How can a binder cover a strip of greasy side chains while satisfying the backbone groups and charges around them? That is the problem at this site on a universal stress protein family protein from Klebsormidium nitens, where a strand edge lies between a hydrophobic loop and a partly charged helical region. All structures and outcomes here are computed predictions, and experiments might show something different.

Target sequence: MADAGISAHKEQEPEAAKSPPVQTPEQPHPASGQRFLCAIDGSEGSKAAFKFLLEKMVVAERGDSIVLFEACKQLSREPMEPESRFYPDLIFINDLQRKMVQEEEERRSRQQLQKLGELASAINVPCEVVVATGDPREVIPKFISEHPVEIVAVGSRGLGPMQRLFLGSVSSHLVHHLSVPVLVVSPPRAKP

Starting minibinder, 64 residues: MVEIEVKNFEELRDLLINEKKELIEKYGDKEVKINILDEDEKDYEPVGFVFKDGLALFVYKKKE

Backbone model:
């Protein structure tokens, strides 16, 4: 009977499931880690949003984590206005050159986000850096549909309370299209 | 304007994550002032806006 080289394969796995679990302790534990996304666009408001999450929202010992997300502009071959963050004066001779510069833009953006993310590492909060090329109103919701988060934070241009609020087009779109709360964070106050 | 009291930002976080649908149904299209009771956490001022289809919280760091 025996046999079976074939059965040597994985019969354990079914059985592993059986060690019962102990189920144990379904104690009411608040500790499922929560995942946050912070949209970064290089502004002081977006950096303030990241710092606010680190100061007030995440709890490292609960396993919380942050995604730093930047949407890079798609470069046109002959732009009517500067689109490149790192090479604003370039005009591309052909599409191959444009694609190479596009890749370098993404690489440099990722480096800068990784440097910013060191603030999370300093307090033991895992931080994933994501750079996507495209319109933030499209790429952020798509990312979230595939990688759920509990809260999205974005920066504001710093309007005061009397102006109520001026949601930029990206923030407004996210508030109305995401199923999760959106935090809109202003940079530290300027002088009145 | 509607006022909501929470003890600290941890409770505010949990409210936003766990109660967002209820907040939208109850307060849709209203501005919500959020009072943080813990004096050690009043370095930020949160103001909530509840829309028919979403929830936004504006957060300002106070002058210190």
């Amino acid at each position: 009977m025996a046999d079976a080289g074939i059965s040597a394969h994985k019969e354990q796995e079914p059985e592993a499931a059986k060690s019962p679990p102990v189920q144990t302790p379904e104690q009411p534990h608040p500790a499922s880690g929560q995942r946050f996304l912070c949209a970064i666009d290089g502004s002081e408001g977006s950096k303030a949003a990241f710092k606010f999450l680190l100061e007030k929202m995440v709890v490292a010992e609960r396993g919380d984590s942050i995604v730093l997300f930047e949407a890079c502009k798609q470069l046109s071959r002959e732009p009517m206005e500067p689109e490149s963050r790192f090479y604003p004066d370039l005009i591309f001779i052909n599409d191959l050159q444009r694609k190479m510069v596009q890749e370098e833009e993404e690489r440099r953006s990722r480096q800068q986000l990784q440097k910013l993310g060191e603030l999370a590492s300093a307090i033991n909060v895992p931080c994933e850096v994501v750079v996507a090329t495209g319109d933030p109103r499209e790429v952020i919701p798509k990312f979230i549909s595939e990688h759920p988060v509990e809260i999205v934070a974005v920066g504001s241009r710093g309007l005061g309370p009397m102006q109520r609020l001026f949601l930029g087009s990206v923030s407004s779109h996210l508030v109305h299209h995401l199923s999760v709360p959106v935090l809109v964070v202003s940079p530290p106050r300027a002088k009145p | 304007m509607v006022e909501i009291e929470v003890k600290n930002f941890e409770e505010l976080r949990d409210l936003l994550i766990n109660e967002k649908k209820e907040l939208i149904e109850k307060y849709g299209d209203k501005e919500v002032k959020i009072n943080i009771l813990d004096e050690d956490e009043k370095d930020y001022e949160p103001v909530g806006f509840v829309f028919k289809d979403g929830l936004a919280l504006f957060v300002y760091k106070k002058k210190e």

The binder's fourth strand pairs with the target, with backbone hydrogen bonds running from its Leu55, Leu57 and Val59 to target Val182, Val184 and Ser186. Its first helix lies alongside, reaching from target Phe52 to Pro181. Each mutant is made from, and compared with, the best design so far, called the template.

What happens to binding of the target when the binder carries P46F? Binding is predicted to improve. Pro46, in the binder's third strand, has no lasting contact with the target, whereas Phe46 rests against target Phe52. The new aromatic contact probably buries more nonpolar surface, and removing proline may also suit the strand. This mutant becomes the template.

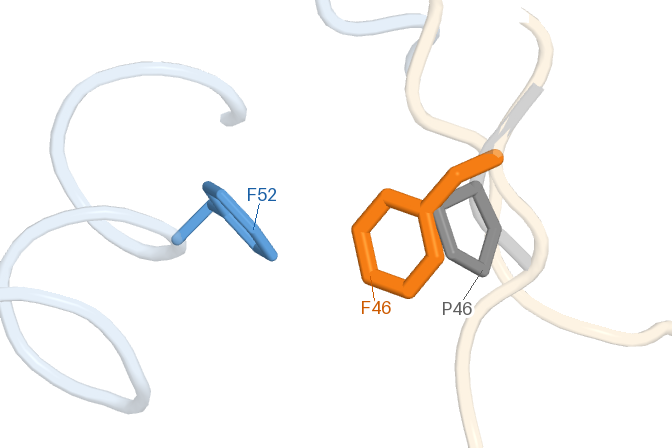
P46F beside target Phe52, with the old side chain gray, the new one orange and the target blue. These views use one predicted model apiece and draw its polar contacts as dashes; the description keeps to bonds found in a majority of the models.

Is F51L/F58M good or bad for binding? Bad, by prediction, so the template stays. At binder loop position 51, leucine keeps target Val175 and His176 but loses Leu167. In the fourth strand, Met58 keeps target Val184 but gives up Leu165, Phe166 and Leu167. Both rings seem to help cover the target's hydrophobic loop, though this mutant cannot separate their effects.

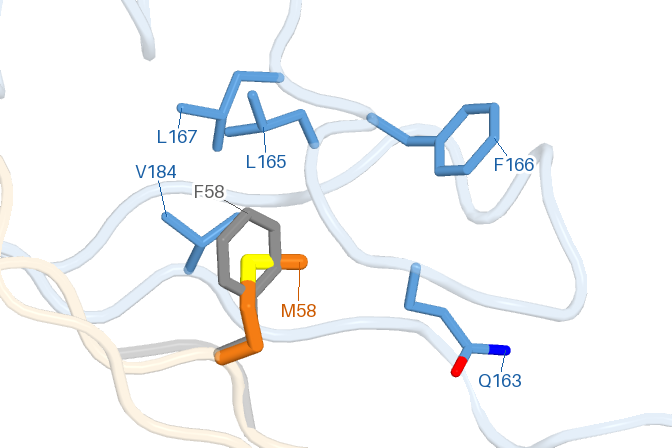
F58M with target Leu165, Phe166, Leu167 and Val184.

Does the R13M mutant bind less or more avidly than the template? Far less avidly, the prediction says. Arg13, in the binder's first helix, hydrogen-bonds to the backbone of target Lys56 and Met57. Methionine settles against target Gln34, Phe36 and Met57 but cannot donate those bonds, which suggests that packing alone is a poor substitute.

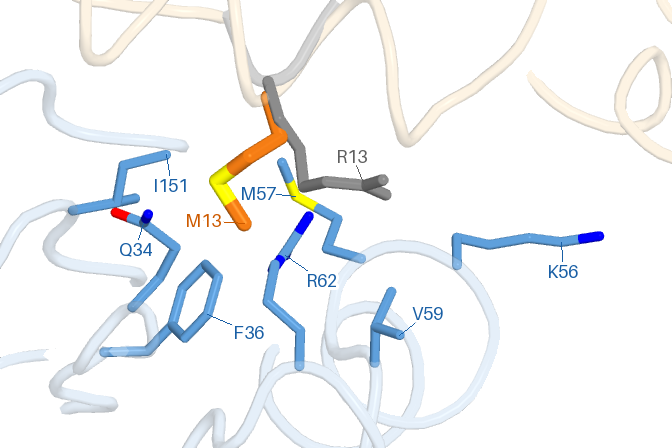
R13M among target Gln34, Phe36, Lys56 and Met57.

Where does K20R/D29N stand relative to the template? Ahead in predicted binding. In the binder's first helix, Arg20 does what lysine does, hydrogen-bonding to the backbone of target Leu178 and Ser179 and lying along Ser179, Val180 and Pro181. Binder position 29, in the second strand, has no regular target partner either way. Arginine's broader head may bond more favorably, but the contacts do not explain the gain or assign it to either replacement. Both enter the template.

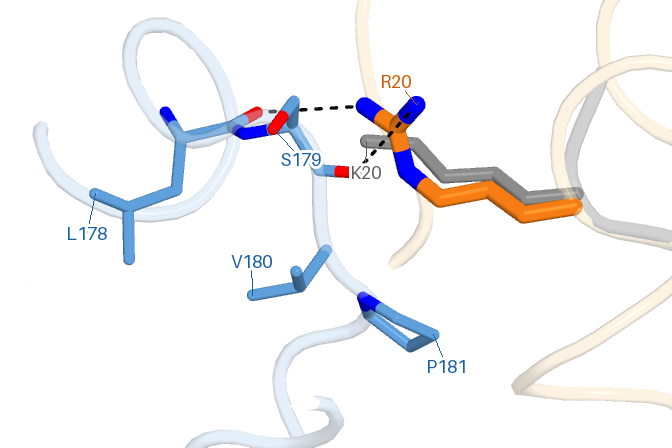
K20R beside target Leu178, Ser179, Val180 and Pro181.

What is the verdict on R20M: tighter, looser or the same? Much looser, as modelled. Methionine loses both backbone partners of binder Arg20 and only grazes target Pro181, and the binder sits differently. This target loop appears to need a hydrogen-bond donor at the end of a long side chain, so Arg20 stays.

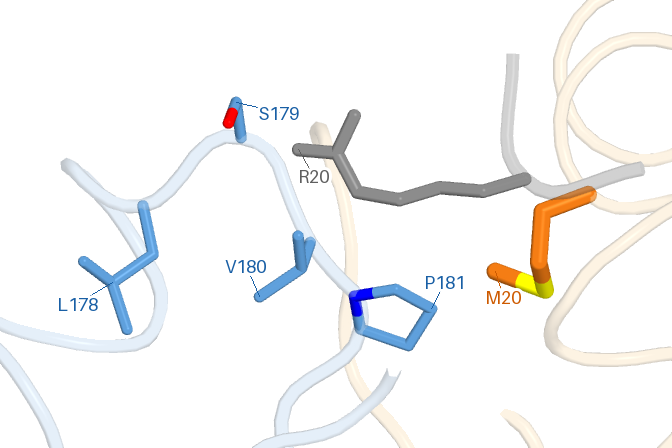
R20M with the target loop from Leu178 to Pro181.

What happens to binding with R13Y/Y44D? It is expected to deteriorate sharply. In this template, binder Arg13 bonds to target Gln34 and the Met57 backbone and forms a salt bridge with Asp64. Binder Tyr44, in the third strand, lies against target Phe52 and Lys56 and bonds to Glu55. The mutant cannot be placed reliably on the target, so its contacts are unknown and neither replacement can be singled out.

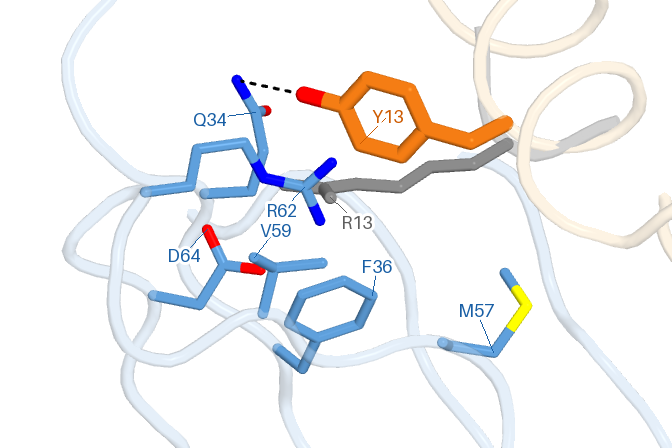
R13Y with target Gln34, Phe36, Met57 and Asp64.

Is F51G good or bad for binding? Bad, according to the computation. Glycine leaves this binder loop position without the ring's contacts to target Leu167, Val175 and His176. Farther away, binder Arg13 loses its salt bridge to target Asp64. Uncovered nonpolar surface and a floppier loop are both plausible costs.

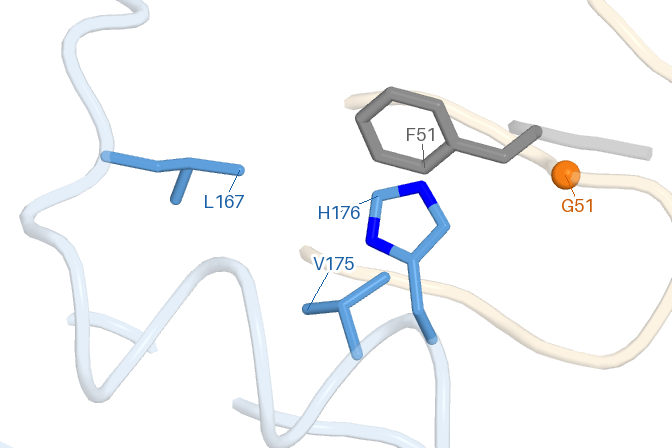
F51G facing target Leu167, Val175 and His176.

Would the R13E mutant bind less or more avidly than the template? Far less avidly, by prediction. Glutamate turns binder Arg13's like-charge encounter with target Arg62 into a salt bridge, but it now faces the negative Asp64 and loses the hydrogen bonds to Gln34 and the Met57 backbone. One new charge pair apparently cannot repay that network.

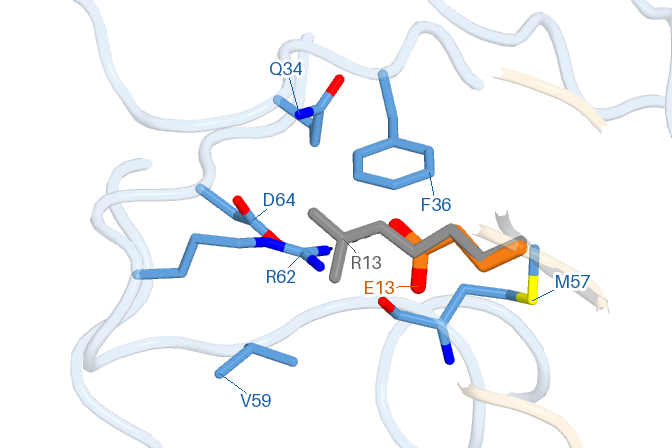
R13E among target Gln34, Met57, Arg62 and Asp64.

Where does R13N/G54V stand against the template? Far behind in computed binding. Binder Asn13 keeps a hydrogen bond to target Gln34 but none of arginine's other contacts, probably because it is too short. In the binder's loop, Val54 presses on target Val175, which glycine only brushes, while binder Arg20 loses part of its hold. Either replacement could contribute to the decline.

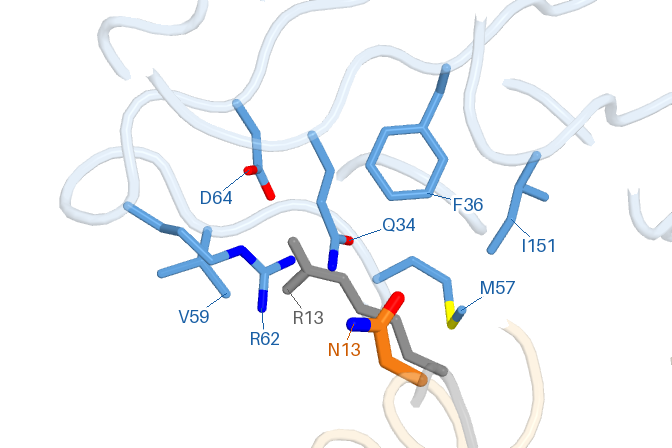
R13N near target Gln34, Phe36, Met57 and Asp64.

Does L57Y make binding tighter, looser or the same? Much looser, in the prediction. Binder Leu57 sits amid the strand pairing, with its backbone bonded to target Val182 and Val184 and its side chain against Leu183. Tyrosine only skims target Val184, those bonds disappear and the binder shifts. The ring is probably too bulky to let the strands meet.

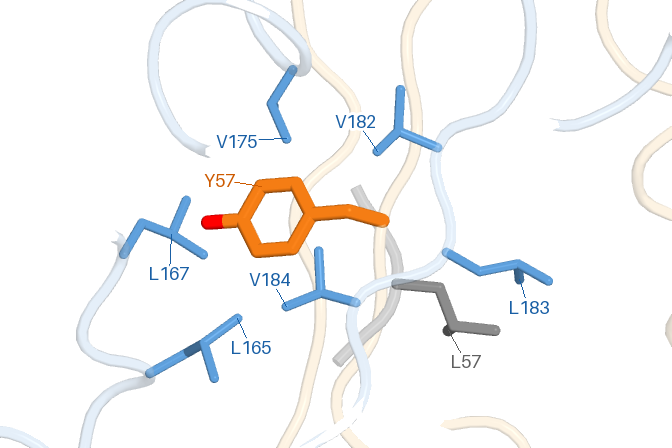
L57Y beside target Val182, Leu183 and Val184.

What happens to binding when the binder carries K61V? It is predicted to deteriorate greatly. Lys61, in the fourth strand, has no persistent target contact, and valine scarcely reaches target Ser186. Elsewhere, the salt bridge to target Lys56 passes from binder Asp43 to Glu41, and binder Val47 leaves target Leu165. These modest changes do not readily explain so large a loss.

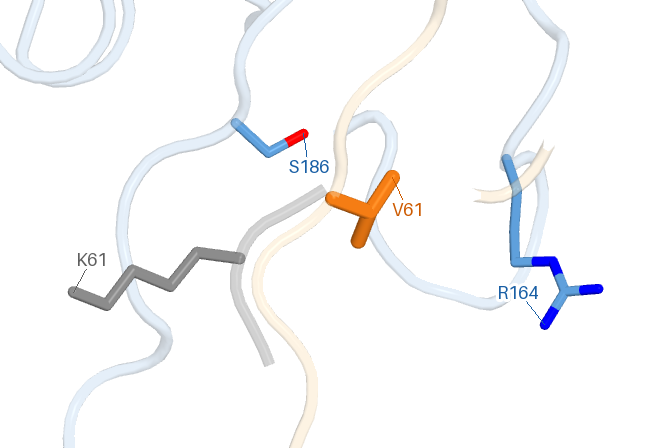
K61V near target Arg164 and Ser186, with the old binder laid onto the new pose.

Good or bad for binding: L16M/A56E? Very bad, as computed. In the binder's first helix, Met16 keeps leucine's contacts with target Ile151 and Pro181 and adds Leu183. In the fourth strand, Glu56 keeps alanine's contact with target Val175 and adds Val184. Yet the binder moves, losing contacts at target Asp64, Leu165 and Leu167. A charge against two valines is a likely liability, although neither replacement is tested alone.

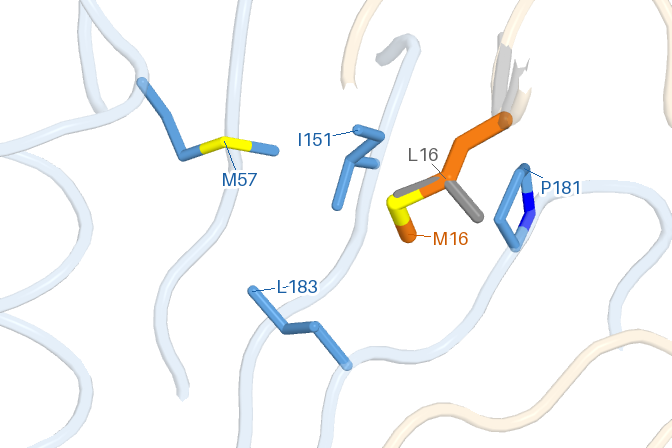
L16M among target Ile151, Pro181 and Leu183.

Does the F58L mutant bind less or more avidly than the template? Less avidly, the model suggests. Binder Leu58 retains target Val184 and finds Leu159, but loses the ring's contacts with Leu165, Phe166 and Leu167. Being hydrophobic seems insufficient here without the shape to span that loop.

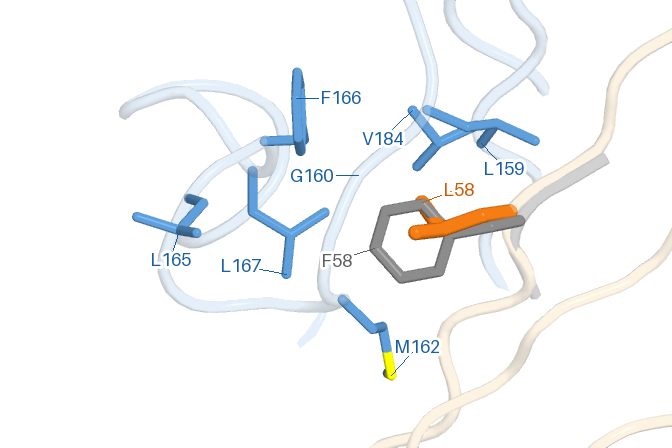
F58L with target Leu159, Leu165, Phe166, Leu167 and Val184.

Where does F51W/L57A stand relative to the template? Far behind in predicted binding. Binder Trp51 keeps target Val175 and His176 but misses Leu167. Binder Ala57 preserves the backbone pairing but no longer reaches target Leu183, and binder Phe58 loses target Leu165 and Phe166. Whichever replacement matters more, strand pairing apparently needs well-fitted side chains around it.

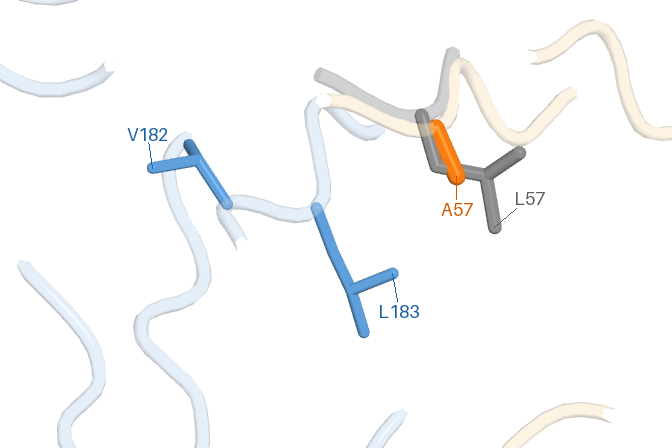
L57A beside target Val182 and Leu183.

What is the verdict on F51V: tighter, looser or the same? Much looser, by computation. Of the ring's partners, valine keeps only target His176, and neighboring binder Asp53 loses its hydrogen bond to that histidine. A short, branched side chain may unsettle the binder's loop, though the contacts do not fully explain why valine fares worse than glycine.

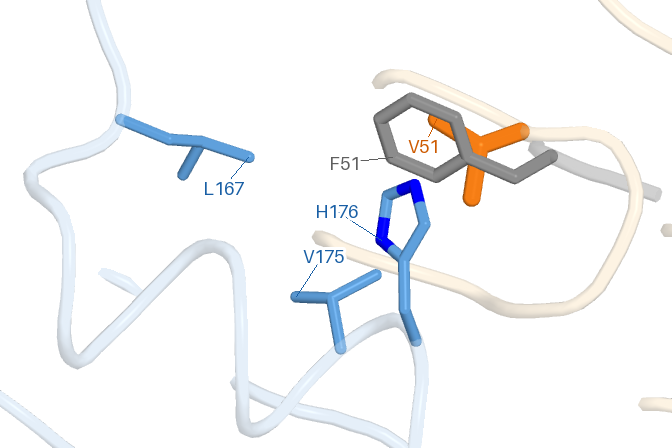
F51V facing target Leu167, Val175 and His176.

What happens to binding with R20L? It is expected to deteriorate severely. The mutant has no dependable placement on the target, so no new contacts can be described. Leucine cannot supply binder Arg20's bonds to the backbone of target Leu178 and Ser179, and, as with methionine, that is the likely cause.

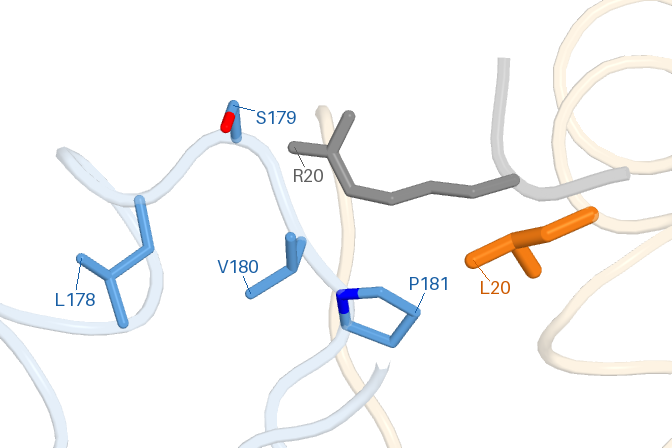
R20L with target Leu178, Ser179, Val180 and Pro181.

Is R20F/F58G good or bad for binding? Very bad, the prediction says. Binder Phe20 touches target Val180 and Pro181 without arginine's hydrogen bonds, and Gly58 abandons the target's hydrophobic loop and Val184. The binder shifts and picks up salt bridges, including one from its Asp14 to target Arg62, but these seem unable to offset the combined losses.

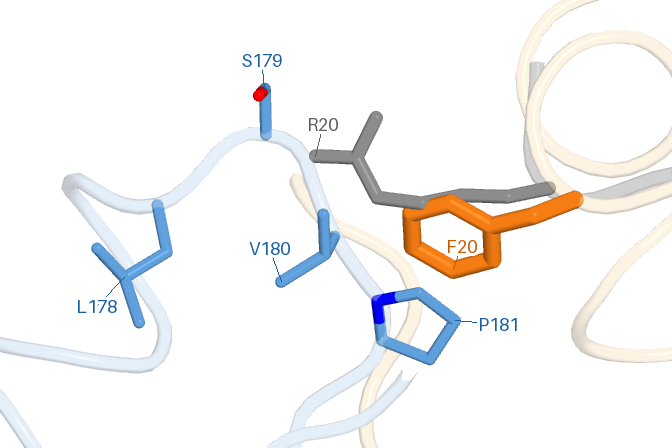
R20F beside the target loop from Leu178 to Pro181.

Would the A56Q/F58W mutant bind less or more avidly than the template? Less avidly, as modelled. Binder Gln56 loses alanine's contact with target Val175, and Trp58 trades phenylalanine's broad packing for a glancing touch on target Leu165. The binder shifts, perhaps because one or both larger side chains cannot fit. The template is kept.

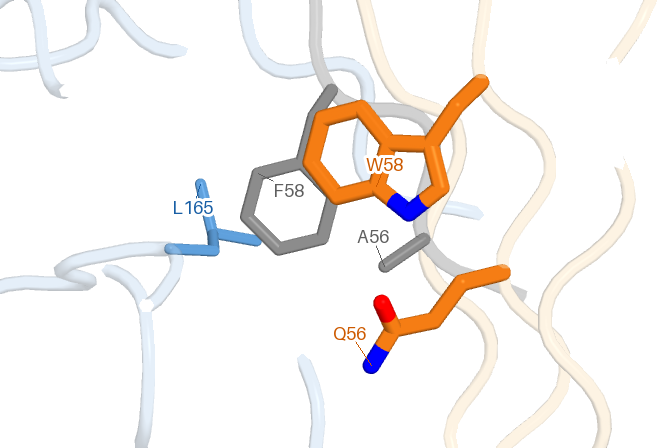
A56Q/F58W near target Leu165, with the old binder laid onto the new pose.

The best design overall carries K20R/D29N/P46F. It is predicted to bind better than the starting design, and its interface is modelled with confidence.

Final sequence: MVEIEVKNFEELRDLLINERKELIEKYGNKEVKINILDEDEKDYEFVGFVFKDGLALFVYKKKE

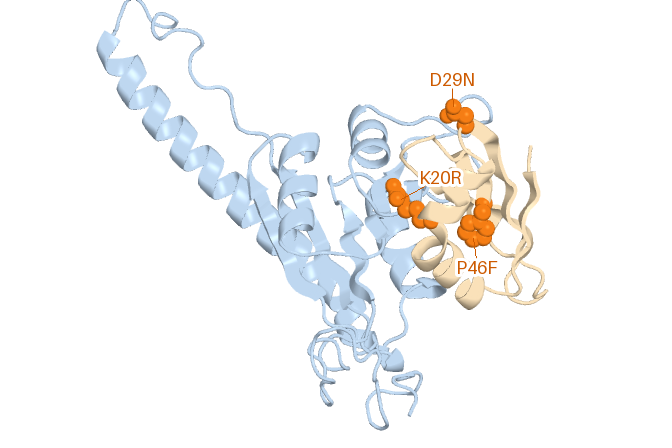
The whole final complex, with the target pale blue, the binder pale orange and the side chains of K20R/D29N/P46F as orange spheres.

For this target, the predictions favor a binder that pairs with the strand edge through positions 55, 57 and 59 and surrounds that pairing with closely fitted nonpolar side chains. Leucine suits binder position 57, and phenylalanine at 46 reaches target Phe52. Phenylalanines at binder positions 51 and 58 cover the patch around target Leu167, and every mutant with a smaller or larger residue there falls behind. Alanine looks safest at 56, although its alternatives appear only alongside other replacements.

On the binder's first helix, the predictions favor long, positive hydrogen-bond donors: arginine at 13 for target Gln34, Asp64 and the Met57 backbone, and arginine at 20, where lysine makes the same contacts, for the backbone of target Leu178 and Ser179. They argue against nonpolar replacements at either position, a reversed charge at 13, tyrosine at 57, and valine in place of binder Lys61, even though that lysine has no lasting contact with the target.